The starting design was an antibody Fv modelled against a RidA family protein from Actinomycetota. It sat across a helical surface and an adjoining loop, with the heavy chain on the helices and the light chain mostly on the loop. All structures and outcomes described here were computed predictions, and none was tested by experiment. Residues are numbered sequentially along each chain.

Target: MTGPAGDPGEVPPPVLRHASGGPWEDRFGYSRVVRSGPLAVTAGCTAVVDGMLRHPGDAAGQARVAFRTALAALAAVGITAERVVGSRMYVVDPADAEAVGDVHAEVFGDVRPAATMVVVAALLDPGMRVEVELTAWA

Starting design: VH: QVQLVQSGAEVKKPGSSVKVSCKASGGSFTKSAIHWVRQAPGQGLEWIGRIFPQTGKTNYNQKFKGRATITADKSTSTAYMELSSLRSEDTAVYYCARNDILEVGVPDYWGQGTLVTVSS VL: QIQLTQSPSSLSASVGDRVTITCSASSSVRDIYWYQQKPGKAPKAWIYYTSNLESGVPSRFSGSGSGTDYTLTISSLQPEDFATYYCQQDNSYGSTFGGGTKVEIK

The predicted pose of the binder on its target:
């Protein structure tokens, strides 16, 4: 490790990217997760697995799949759930807020990230009830 | 190496209650769903209900709603199922079973079973 | 509440036979799970997500299906396959088991 003599530009940490094989990732140029040093952020995750929406009409079930996908992405870049510092939940129906919040509590009850839930006008598939994203600091 | 160890066999009179315990070890109790399933002699599996110990949220088979109460104690990693107003038809082996809430949503580990016999 | 009907309720077959067990749901389900249970023992998870074998399950077992109709198949029955097999569905509101299919070696 070179001491920063005159500190002319530290080498930035390498950026790790992980793709989950979704068709939109290649088409629109995004990764499931990106990590730079201690910071990692996931793309929005839904209940779509292998091109099929799981648990249509079931917001809690969809939230479990979405969080599993997001946490698996973080694991792929070396980050475990207890390092999650932020969570965002996008729901299409305010009646689903409590059900999605209950799943968040099951997953993160001991971690307690800074969390946001908002109602949005729509998600990309009419059967989607929830989309989530996570931010972690290793 | 999740293990679920249940309380011992019980003999009960009709009209009484039974409370079966299920102590979990070797995994994260708070990241589990704990299910209760029974099997009467010579019969199939019957789902009673489940609890998510982190939040205390429960779901019940409608057949047992009002008679079954499922609880969890996070400090001891123990789940309980209490069945009230017992009848002879409630004679069965009672199983607890768990899944990780982030994995497949069906049980992957089962307790050894607790025989509850209801007779006069 | 989704009801699962297994057929047949029991069967007898010889070692080496192909055995097929069906599980029909009262309304469309996404996936069916299968359990094997031997007398006096707790059920064991056997097949998850309709077609995926649990670790240690012999490759002679397979699962398939979609919508309301699902099957478990044993391509060449072995003596250790004597057991009762249950299908299950699960969702955020609860779970349902099929009535079971007892497989006897004869």
């Amino acid at each position: 490790m070179t001491g920063p003599a005159g500190d002319p530009g530290e080498v930035p940490p390498p950026v790790l990217r992980h793709a989950s094989g979704g068709p939109w990732e290649d088409r629109f140029g995004y990764s499931r997760v990106v990590r730079s040093g201690p910071l990692a952020v996931t793309a929005g995750c839904t209940a779509v697995v292998d091109g099929m929406l799981r648990h249509p009409g079931d917001a809690a079930g969809q939230a479990r799949v979405a969080f599993r996908t997001a946490l698996a992405a973080l694991a792929a870049v070396g980050i475990t759930a207890e390092r999650v510092v932020g969570s965002r939940m996008y729901v299409v129906d305010p009646a689903d807020a409590e059900a999605v919040g209950d799943v968040h509590a099951e997953v993160f009850g001991d971690v307690r990230p800074a969390a946001t839930m908002v109602v949005v006008a729509a998600l990309l598939d009419p059967g989607m009830r929830v989309e989530v994203e996570l931010t972690a600091w290793a | 190496q999740v293990q679920l160890v249940q309380s011992g066999a019980e003999v009960k009179k009709p009209g009484s209650s039974v409370k079966v315990s299920c102590k979990a070890s070797g995994g994260s109790f708070t990241k589990s769903a704990i299910h209760w399933v029974r099997q009467a002699p010579g019969q199939g599996l019957e789902w009673i209900g489940r609890i998510f110990p982190q939040t205390g949220k429960t779901n019940y088979n409608q057949k047992f709603k009002g008679r079954a109460t499922i609880t969890a104690d996070k400090s001891t990693s123990t789940a309980y199922m209490e069945l009230s107003s017992l009848r002879s038809e409630d004679t069965a082996v009672y199983y607890c079973a768990r899944n990780d809430i982030l994995e497949v949503g069906v049980p992957d580990y089962w307790g050894q079973g607790t025989l509850v016999t209801v007779s006069s | 509440q989704i009801q699962l009907t297994q057929s047949p309720s029991s069967l007898s077959a010889s070692v080496g036979d192909r055995v097929t067990i069906t599980c029909s749901a009262s309304s469309s389900v996404r996936d069916i799970y299968w359990y094997q249970q031997k007398p006096g023992k707790a059920p064991k998870a056997w097949i998850y997500y309709t077609s995926n074998l649990e670790s240690g399950v012999p490759s002679r077992f397979s699962g398939s299906g979609s919508g309301t109709d699902y099957t478990l198949t044993i391509s060449s029955l072995q003596p250790e396959d004597f057991a009762t097999y249950y299908c299950q569905q699960d969702n955020s509101y609860g779970s349902t088991f099929g009535g079971g299919t007892k497989v006897e070696i004869k």

Heavy-chain Lys31, Phe52, Gln54, Thr55 and Ile101 gathered around the target's Glu106, while heavy-chain Lys57 formed a salt bridge with target Asp102. The target's Arg68 made hydrogen bonds to the backbone of heavy-chain Leu102 and to light-chain Tyr49. Light-chain Arg30, Asp31 and Ser92 met the target loop from Arg54 to Asp58. Each variant was built from, and compared with, the best design so far, called the incumbent.

The first variant changed heavy-chain Thr55, which lay in CDR-H2 against the target's Ala105 and Glu106, to Tyr. The edit was expected to hurt. The complex could not be modelled with confidence, so no new contacts could be read, although a phenol ring may simply have been too large for a position so close to the helix.

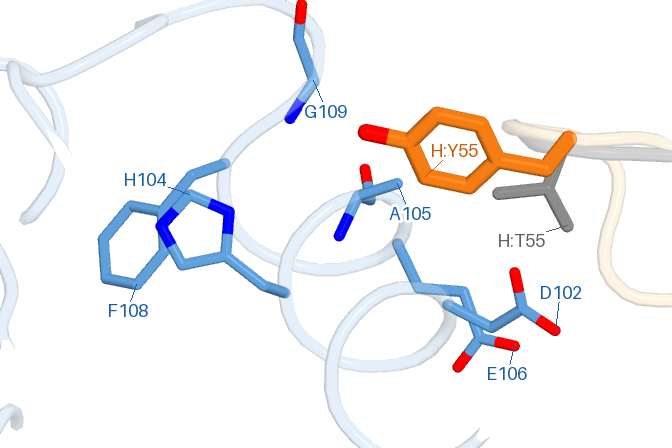
Heavy-chain Thr55 to Tyr is overlaid on the earlier pose near target Ala105 and Glu106, with the old side chain gray, the new one orange and target residues blue. Dashes in these pictures mark polar contacts in a single prediction; the text counts only contacts that most of the models share.

Heavy-chain Thr30 to Arg, Thr55 to Arg and Leu102 to Gln were made together. On the target, the first of these had grazed Glu106 and Asp110, the second had rested on Ala105 and Glu106, and the leucine had touched Val107 while its backbone bonded to Arg68. The combination was expected to hurt, and it yielded no reliable pose. Added bulk and the loss of a nonpolar contact were both plausible causes, but they could not be separated.

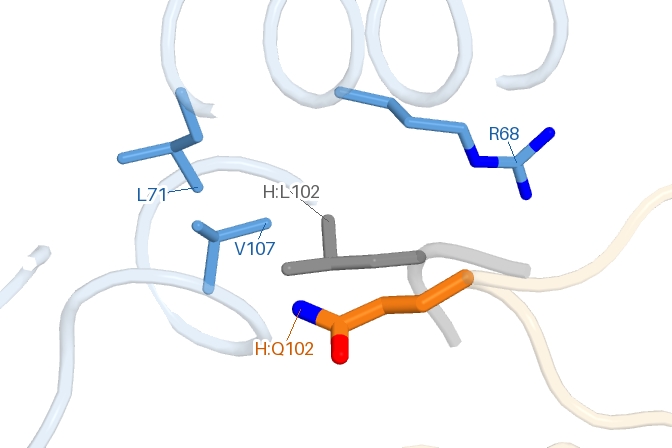
Heavy-chain Leu102 to Gln is shown with target Arg68, Leu71 and Val107.

In CDR-H3, heavy-chain Ile101 to Thr replaced a side chain that nestled against the target's Glu106 and Val107. This was expected to hurt as well, and the binder's placement became uncertain. Being shorter and more polar, threonine probably covered the target's valine less well.

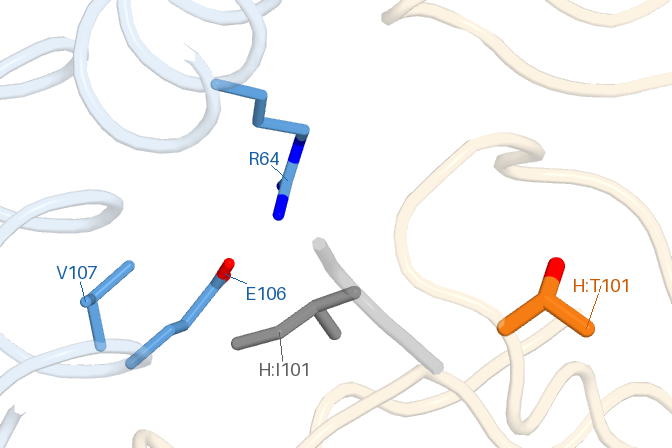
Heavy-chain Ile101 to Thr is overlaid on the earlier pose beside target Arg64, Glu106 and Val107.

Another variant combined heavy-chain Phe52 to Glu and Ile101 to Trp with light-chain Asp31 to Trp. The phenylalanine had contacted the target's Arg64 and Glu106, the isoleucine its Glu106 and Val107, and the aspartate had paired with its Arg54. Together the edits were expected to hurt. No dependable structure emerged to apportion blame, though the set both removed a salt-bridge partner and put an acid at a position facing target Glu106.

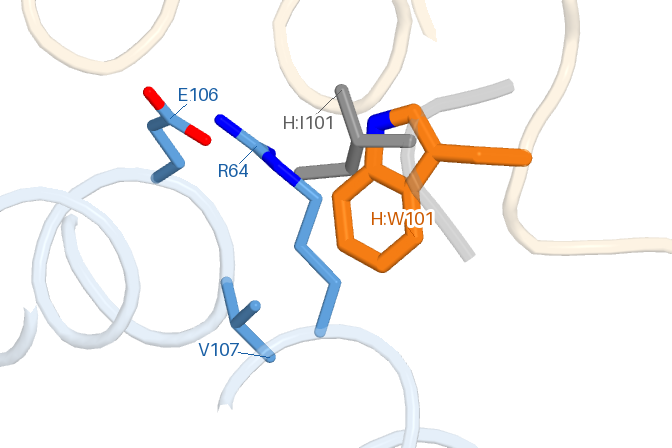
Heavy-chain Ile101 to Trp is overlaid on the earlier pose with target Arg64, Glu106 and Val107.

Heavy-chain Ala33 to Val, Thr55 to Ser and Ile101 to Val came next. The alanine, in CDR-H1, had no consistent target contact, whereas the other two between them covered the target's Ala105, Glu106 and Val107. These edits were expected to hurt, leaving the starting design as the incumbent. The pose was again unresolved. That such modest changes sufficed suggested a sensitivity to side-chain shape, without showing which position mattered.

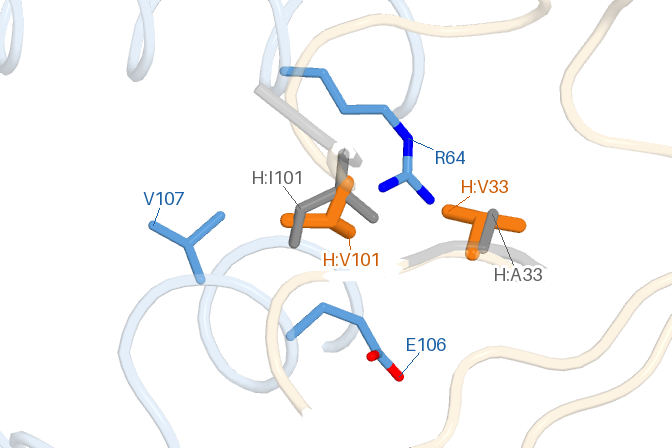
Heavy-chain Ile101 to Val and Ala33 to Val appear with target Arg64, Glu106 and Val107.

Heavy-chain Phe52 to Tyr added a hydroxyl to the CDR-H2 ring lying against the target's Arg64 and Glu106. It was expected to help greatly, and the variant became the incumbent. The tyrosine kept both contacts and added a hydrogen bond to Arg64, while heavy-chain Leu102 shifted its packing from target Val107 to Arg64. The likely advantage was a polar partner for the arginine, obtained without giving up the aromatic surface.

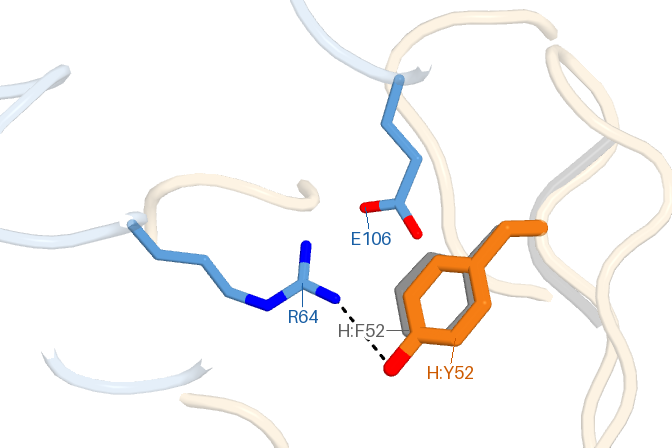
Heavy-chain Phe52 to Tyr is shown with target Arg64 and Glu106.

In CDR-L1, light-chain Arg30 had leaned on the target's His55 and Pro56, and it was changed to Ser. Expected to help, this edit was carried forward. The serine hydrogen-bonded to the backbone of target His55, and heavy-chain Val104 gained contact with target His55 and Arg64. Removing a long, positively charged side chain from the neighbourhood of the target's Arg54 may have let the binder settle more comfortably.

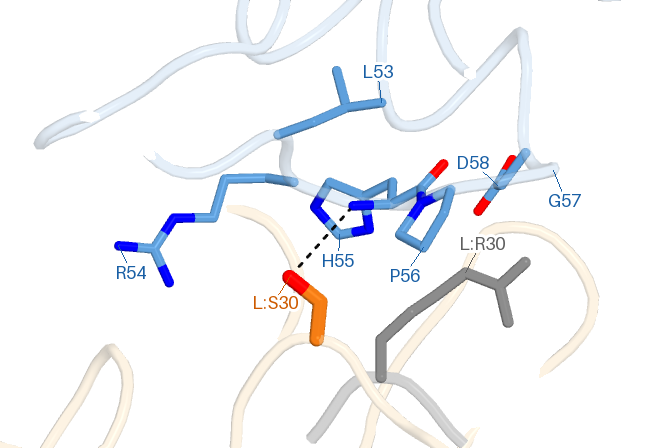
Light-chain Arg30 to Ser is shown beside the target loop from Leu53 to Asp58.

Light-chain Ser30, with its bond to the target's His55 backbone, was then changed to Tyr. The edit was expected to make little difference, so serine stayed. The ring rested on target Pro56 in place of that bond, and heavy-chain Glu103 gained a salt bridge with target Arg68. These changes may have offset one another. Since a large neutral residue was tolerated, the earlier arginine's drawback seemed more likely to have been charge than size.

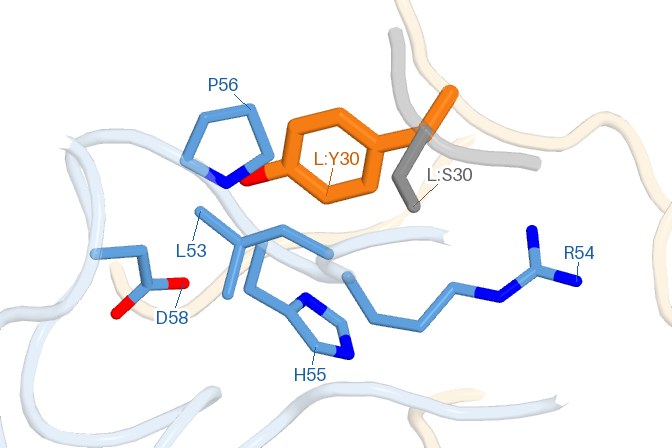
Light-chain Ser30 to Tyr appears with target Arg54, His55 and Pro56.

Heavy-chain Thr55 to Asn was tried alongside light-chain Tyr49 to Trp and Asn91 to Leu. In the incumbent, the threonine sat on the target's Ala105 and Glu106, the tyrosine by now only brushed its Val65 and Arg68, and the asparagine scarcely reached its Asp58. This variant was expected to hurt badly. Heavy-chain Asn55 kept only glancing contacts, light-chain Trp49 lay against target Val49, and light-chain Leu91 remained marginal. Heavy-chain Ile101 also lost a backbone hydrogen bond to target Arg64, and heavy-chain Val104 left target His55 and Arg64. The disturbance apparently spread into CDR-H3, but no single edit could be held responsible.

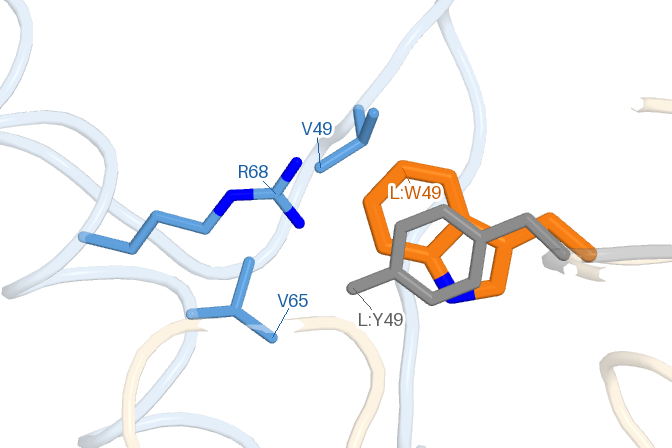
Light-chain Tyr49 to Trp is shown with target Val49, Val65 and Arg68.

The next variant joined heavy-chain Pro107 to Leu with light-chain Ser30 to Asn and Tyr49 to Glu. The CDR-H3 proline had no persistent target contact, the serine bonded to the target's His55 backbone, and the CDR-L2 tyrosine skimmed its Val65 and Arg68. The set was expected to help, and all three edits entered the incumbent. Light-chain Asn30 kept the backbone bond and lay against target Arg54 and His55. Light-chain Glu49 and heavy-chain Glu103 both formed salt bridges with target Arg68, while heavy-chain Leu107 made no lasting contact. Better charge pairing around that arginine was a plausible explanation, although none of the edits was tested alone.

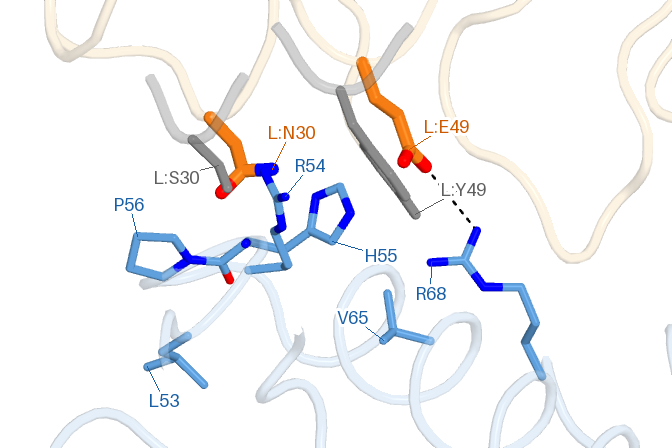
Light-chain Ser30 to Asn and Tyr49 to Glu appear with target Arg54, His55 and Arg68.

Light-chain Asp31 to Arg reversed the charge of the CDR-L1 residue paired with the target's Arg54. The reversal was expected to hurt. The new arginine bridged to target Asp58, heavy-chain Glu103 took up target Arg54, and heavy-chain Val104 and light-chain Glu49 reached target Gly61 and His55, respectively. However, heavy-chain Tyr52 lost both its bond and its packing with target Arg64, and heavy-chain Lys57 no longer packed against target Asp102. The new pairings seemed to come with a rearrangement that cost more than they returned.

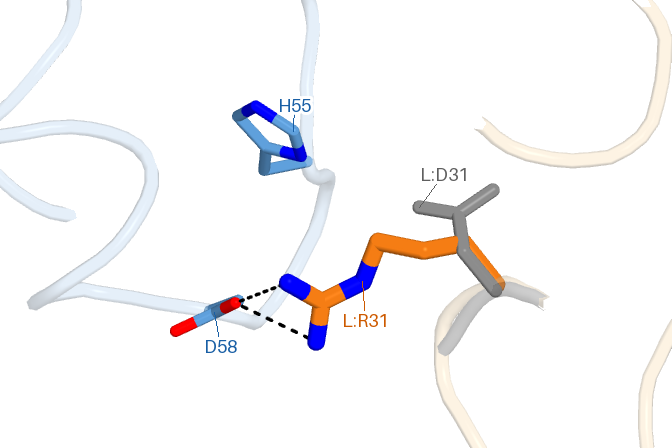
Light-chain Asp31 to Arg is shown near target His55 and Asp58, with the old binder overlaid on the new pose.

Heavy-chain Tyr52 to Ser and Glu103 to Asp were combined with light-chain Glu49 to Gln. The tyrosine had engaged the target's Arg64 and Glu106, and both glutamates had paired with its Arg68. Taken together, they were expected to hurt. Heavy-chain Ser52 touched and hydrogen-bonded to target Glu106 but left Arg64. Heavy-chain Asp103 preserved its salt bridge, whereas light-chain Gln49 only grazed target Arg54 and Arg68. Heavy-chain Gln54 lost a hydrogen bond to target Asp110, and heavy-chain Lys57 its packing with target Asp102. Poorer engagement of target Arg64 and Arg68 probably contributed, in unknown shares.

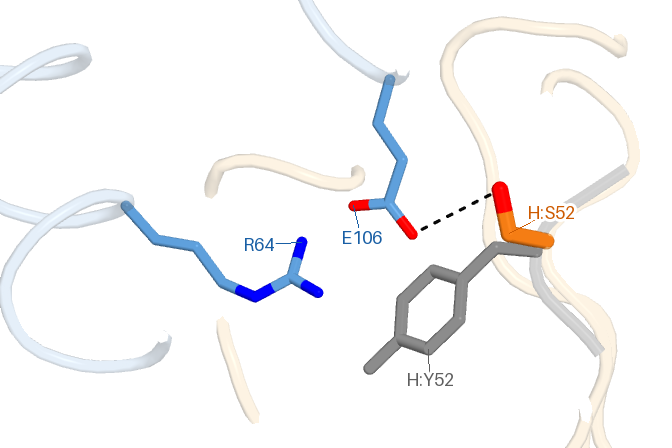
Heavy-chain Tyr52 to Ser appears with target Arg64 and Glu106.

Heavy-chain Ile101 to Met altered a residue whose side chain met the target's Glu106 and Val107 and whose backbone bonded to its Arg64. Methionine was expected to hurt. It made the same contacts, which therefore did not explain the result. One possibility was that the branched, less flexible isoleucine held the loop's shape better.

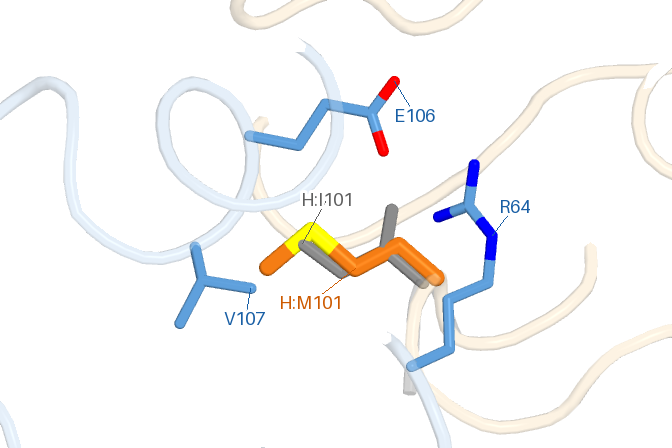
Heavy-chain Ile101 to Met is shown with target Arg64, Glu106 and Val107.

The adjacent heavy-chain Leu102, which lay against the target's Arg68 and bonded to it through the backbone, was changed to Ile. This too was expected to hurt. The isoleucine touched target Arg68, Leu71 and Val107 but lacked the backbone bond. Heavy-chain Glu103 traded its salt bridge with target Arg68 for a backbone hydrogen bond, heavy-chain Ile101 lost its bond to target Arg64, and heavy-chain Val104 left target His55. Moving the branch closer to the backbone may have reshaped CDR-H3 enough to outweigh the extra nonpolar contact.

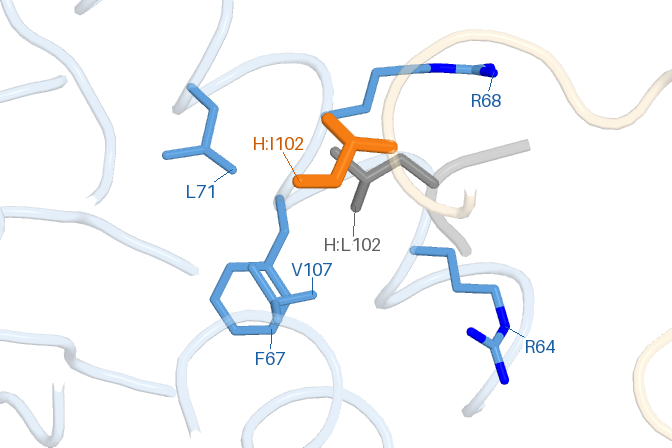
Heavy-chain Leu102 to Ile appears with target Arg64, Arg68, Leu71 and Val107.

Heavy-chain Gln54 to Lys was accompanied by light-chain Asn30 to Glu and Tyr93 to Ser. The glutamine had touched the target's Glu106 and Gly109 and bonded to its Asp110, the asparagine had engaged its Arg54 and His55, and the CDR-L3 tyrosine had no regular target contact. The variant was expected to hurt. Heavy-chain Lys54 nevertheless formed a salt bridge with target Asp110, and light-chain Glu30 formed one with target Arg54, while light-chain Ser93 remained unengaged. Heavy-chain Lys57 lost its packing with target Asp102, and light-chain Ser92 its backbone bond to target Asp58. These mixed changes offered no clear explanation.

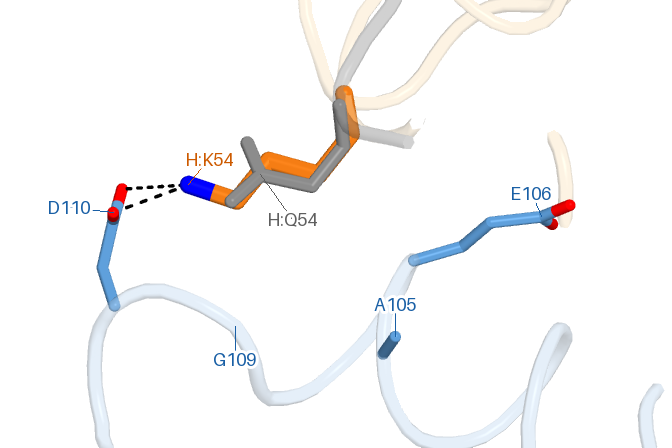
Heavy-chain Gln54 to Lys is shown with target Glu106, Gly109 and Asp110.

Heavy-chain Thr55, still resting on the target's Ala105 and Glu106, was changed to Trp. The edit was expected to hurt severely, and the incumbent was retained. As with tyrosine at this position, no trustworthy pose was obtained, consistent with there being little room for a large ring against the helix.

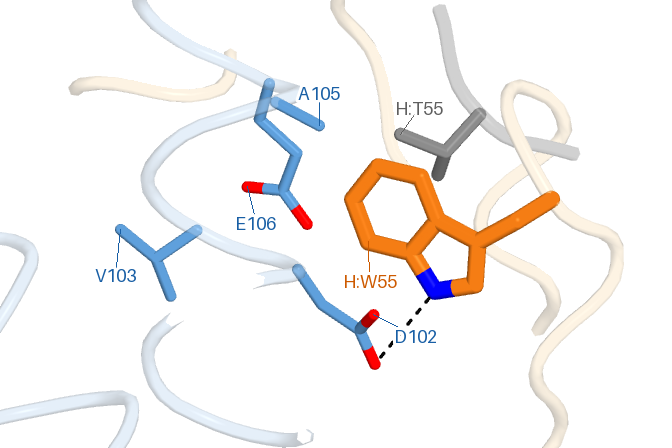
Heavy-chain Thr55 to Trp appears with target Asp102, Ala105 and Glu106.

The best design overall thus carried heavy-chain Phe52 to Tyr and Pro107 to Leu, with light-chain Arg30 to Asn, by way of Ser, and Tyr49 to Glu. Relative to the start, these edits were together expected to help greatly, and the interface was modelled with confidence.

Final design: VH: QVQLVQSGAEVKKPGSSVKVSCKASGGSFTKSAIHWVRQAPGQGLEWIGRIYPQTGKTNYNQKFKGRATITADKSTSTAYMELSSLRSEDTAVYYCARNDILEVGVLDYWGQGTLVTVSS VL: QIQLTQSPSSLSASVGDRVTITCSASSSVNDIYWYQQKPGKAPKAWIYETSNLESGVPSRFSGSGSGTDYTLTISSLQPEDFATYYCQQDNSYGSTFGGGTKVEIK

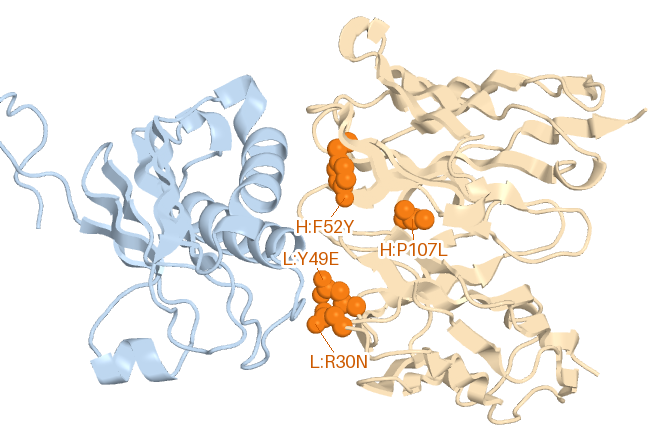
The whole final complex is shown with the target pale blue, the binder pale orange and the side chains that differ from the start as orange spheres.

Against this target, the predictions favored a binder that engaged Arg64 and Arg68 while fitting closely around Glu106 and Val107. The clearest single preference was for tyrosine at heavy-chain 52, offering target Arg64 both a ring and a hydroxyl. In CDR-H3, heavy-chain Ile101 and Leu102 supplied nonpolar packing and backbone bonds to the two arginines, and even similar hydrophobic residues fared worse. Acids at heavy-chain 103 and light-chain 49 complemented target Arg68, though the evidence for them came from combined edits. Heavy-chain Gln54, Thr55 and Lys57 lined the target's acidic helix. At the target loop, the predictions favored a neutral residue at light-chain 30 and aspartate at light-chain 31, with heavy-chain Val104 and light-chain Ser92 completing the contact. They disfavored large aromatics at heavy-chain 55, arginine at light-chain 30 or 31, and variants that gained salt bridges while giving up established contacts elsewhere.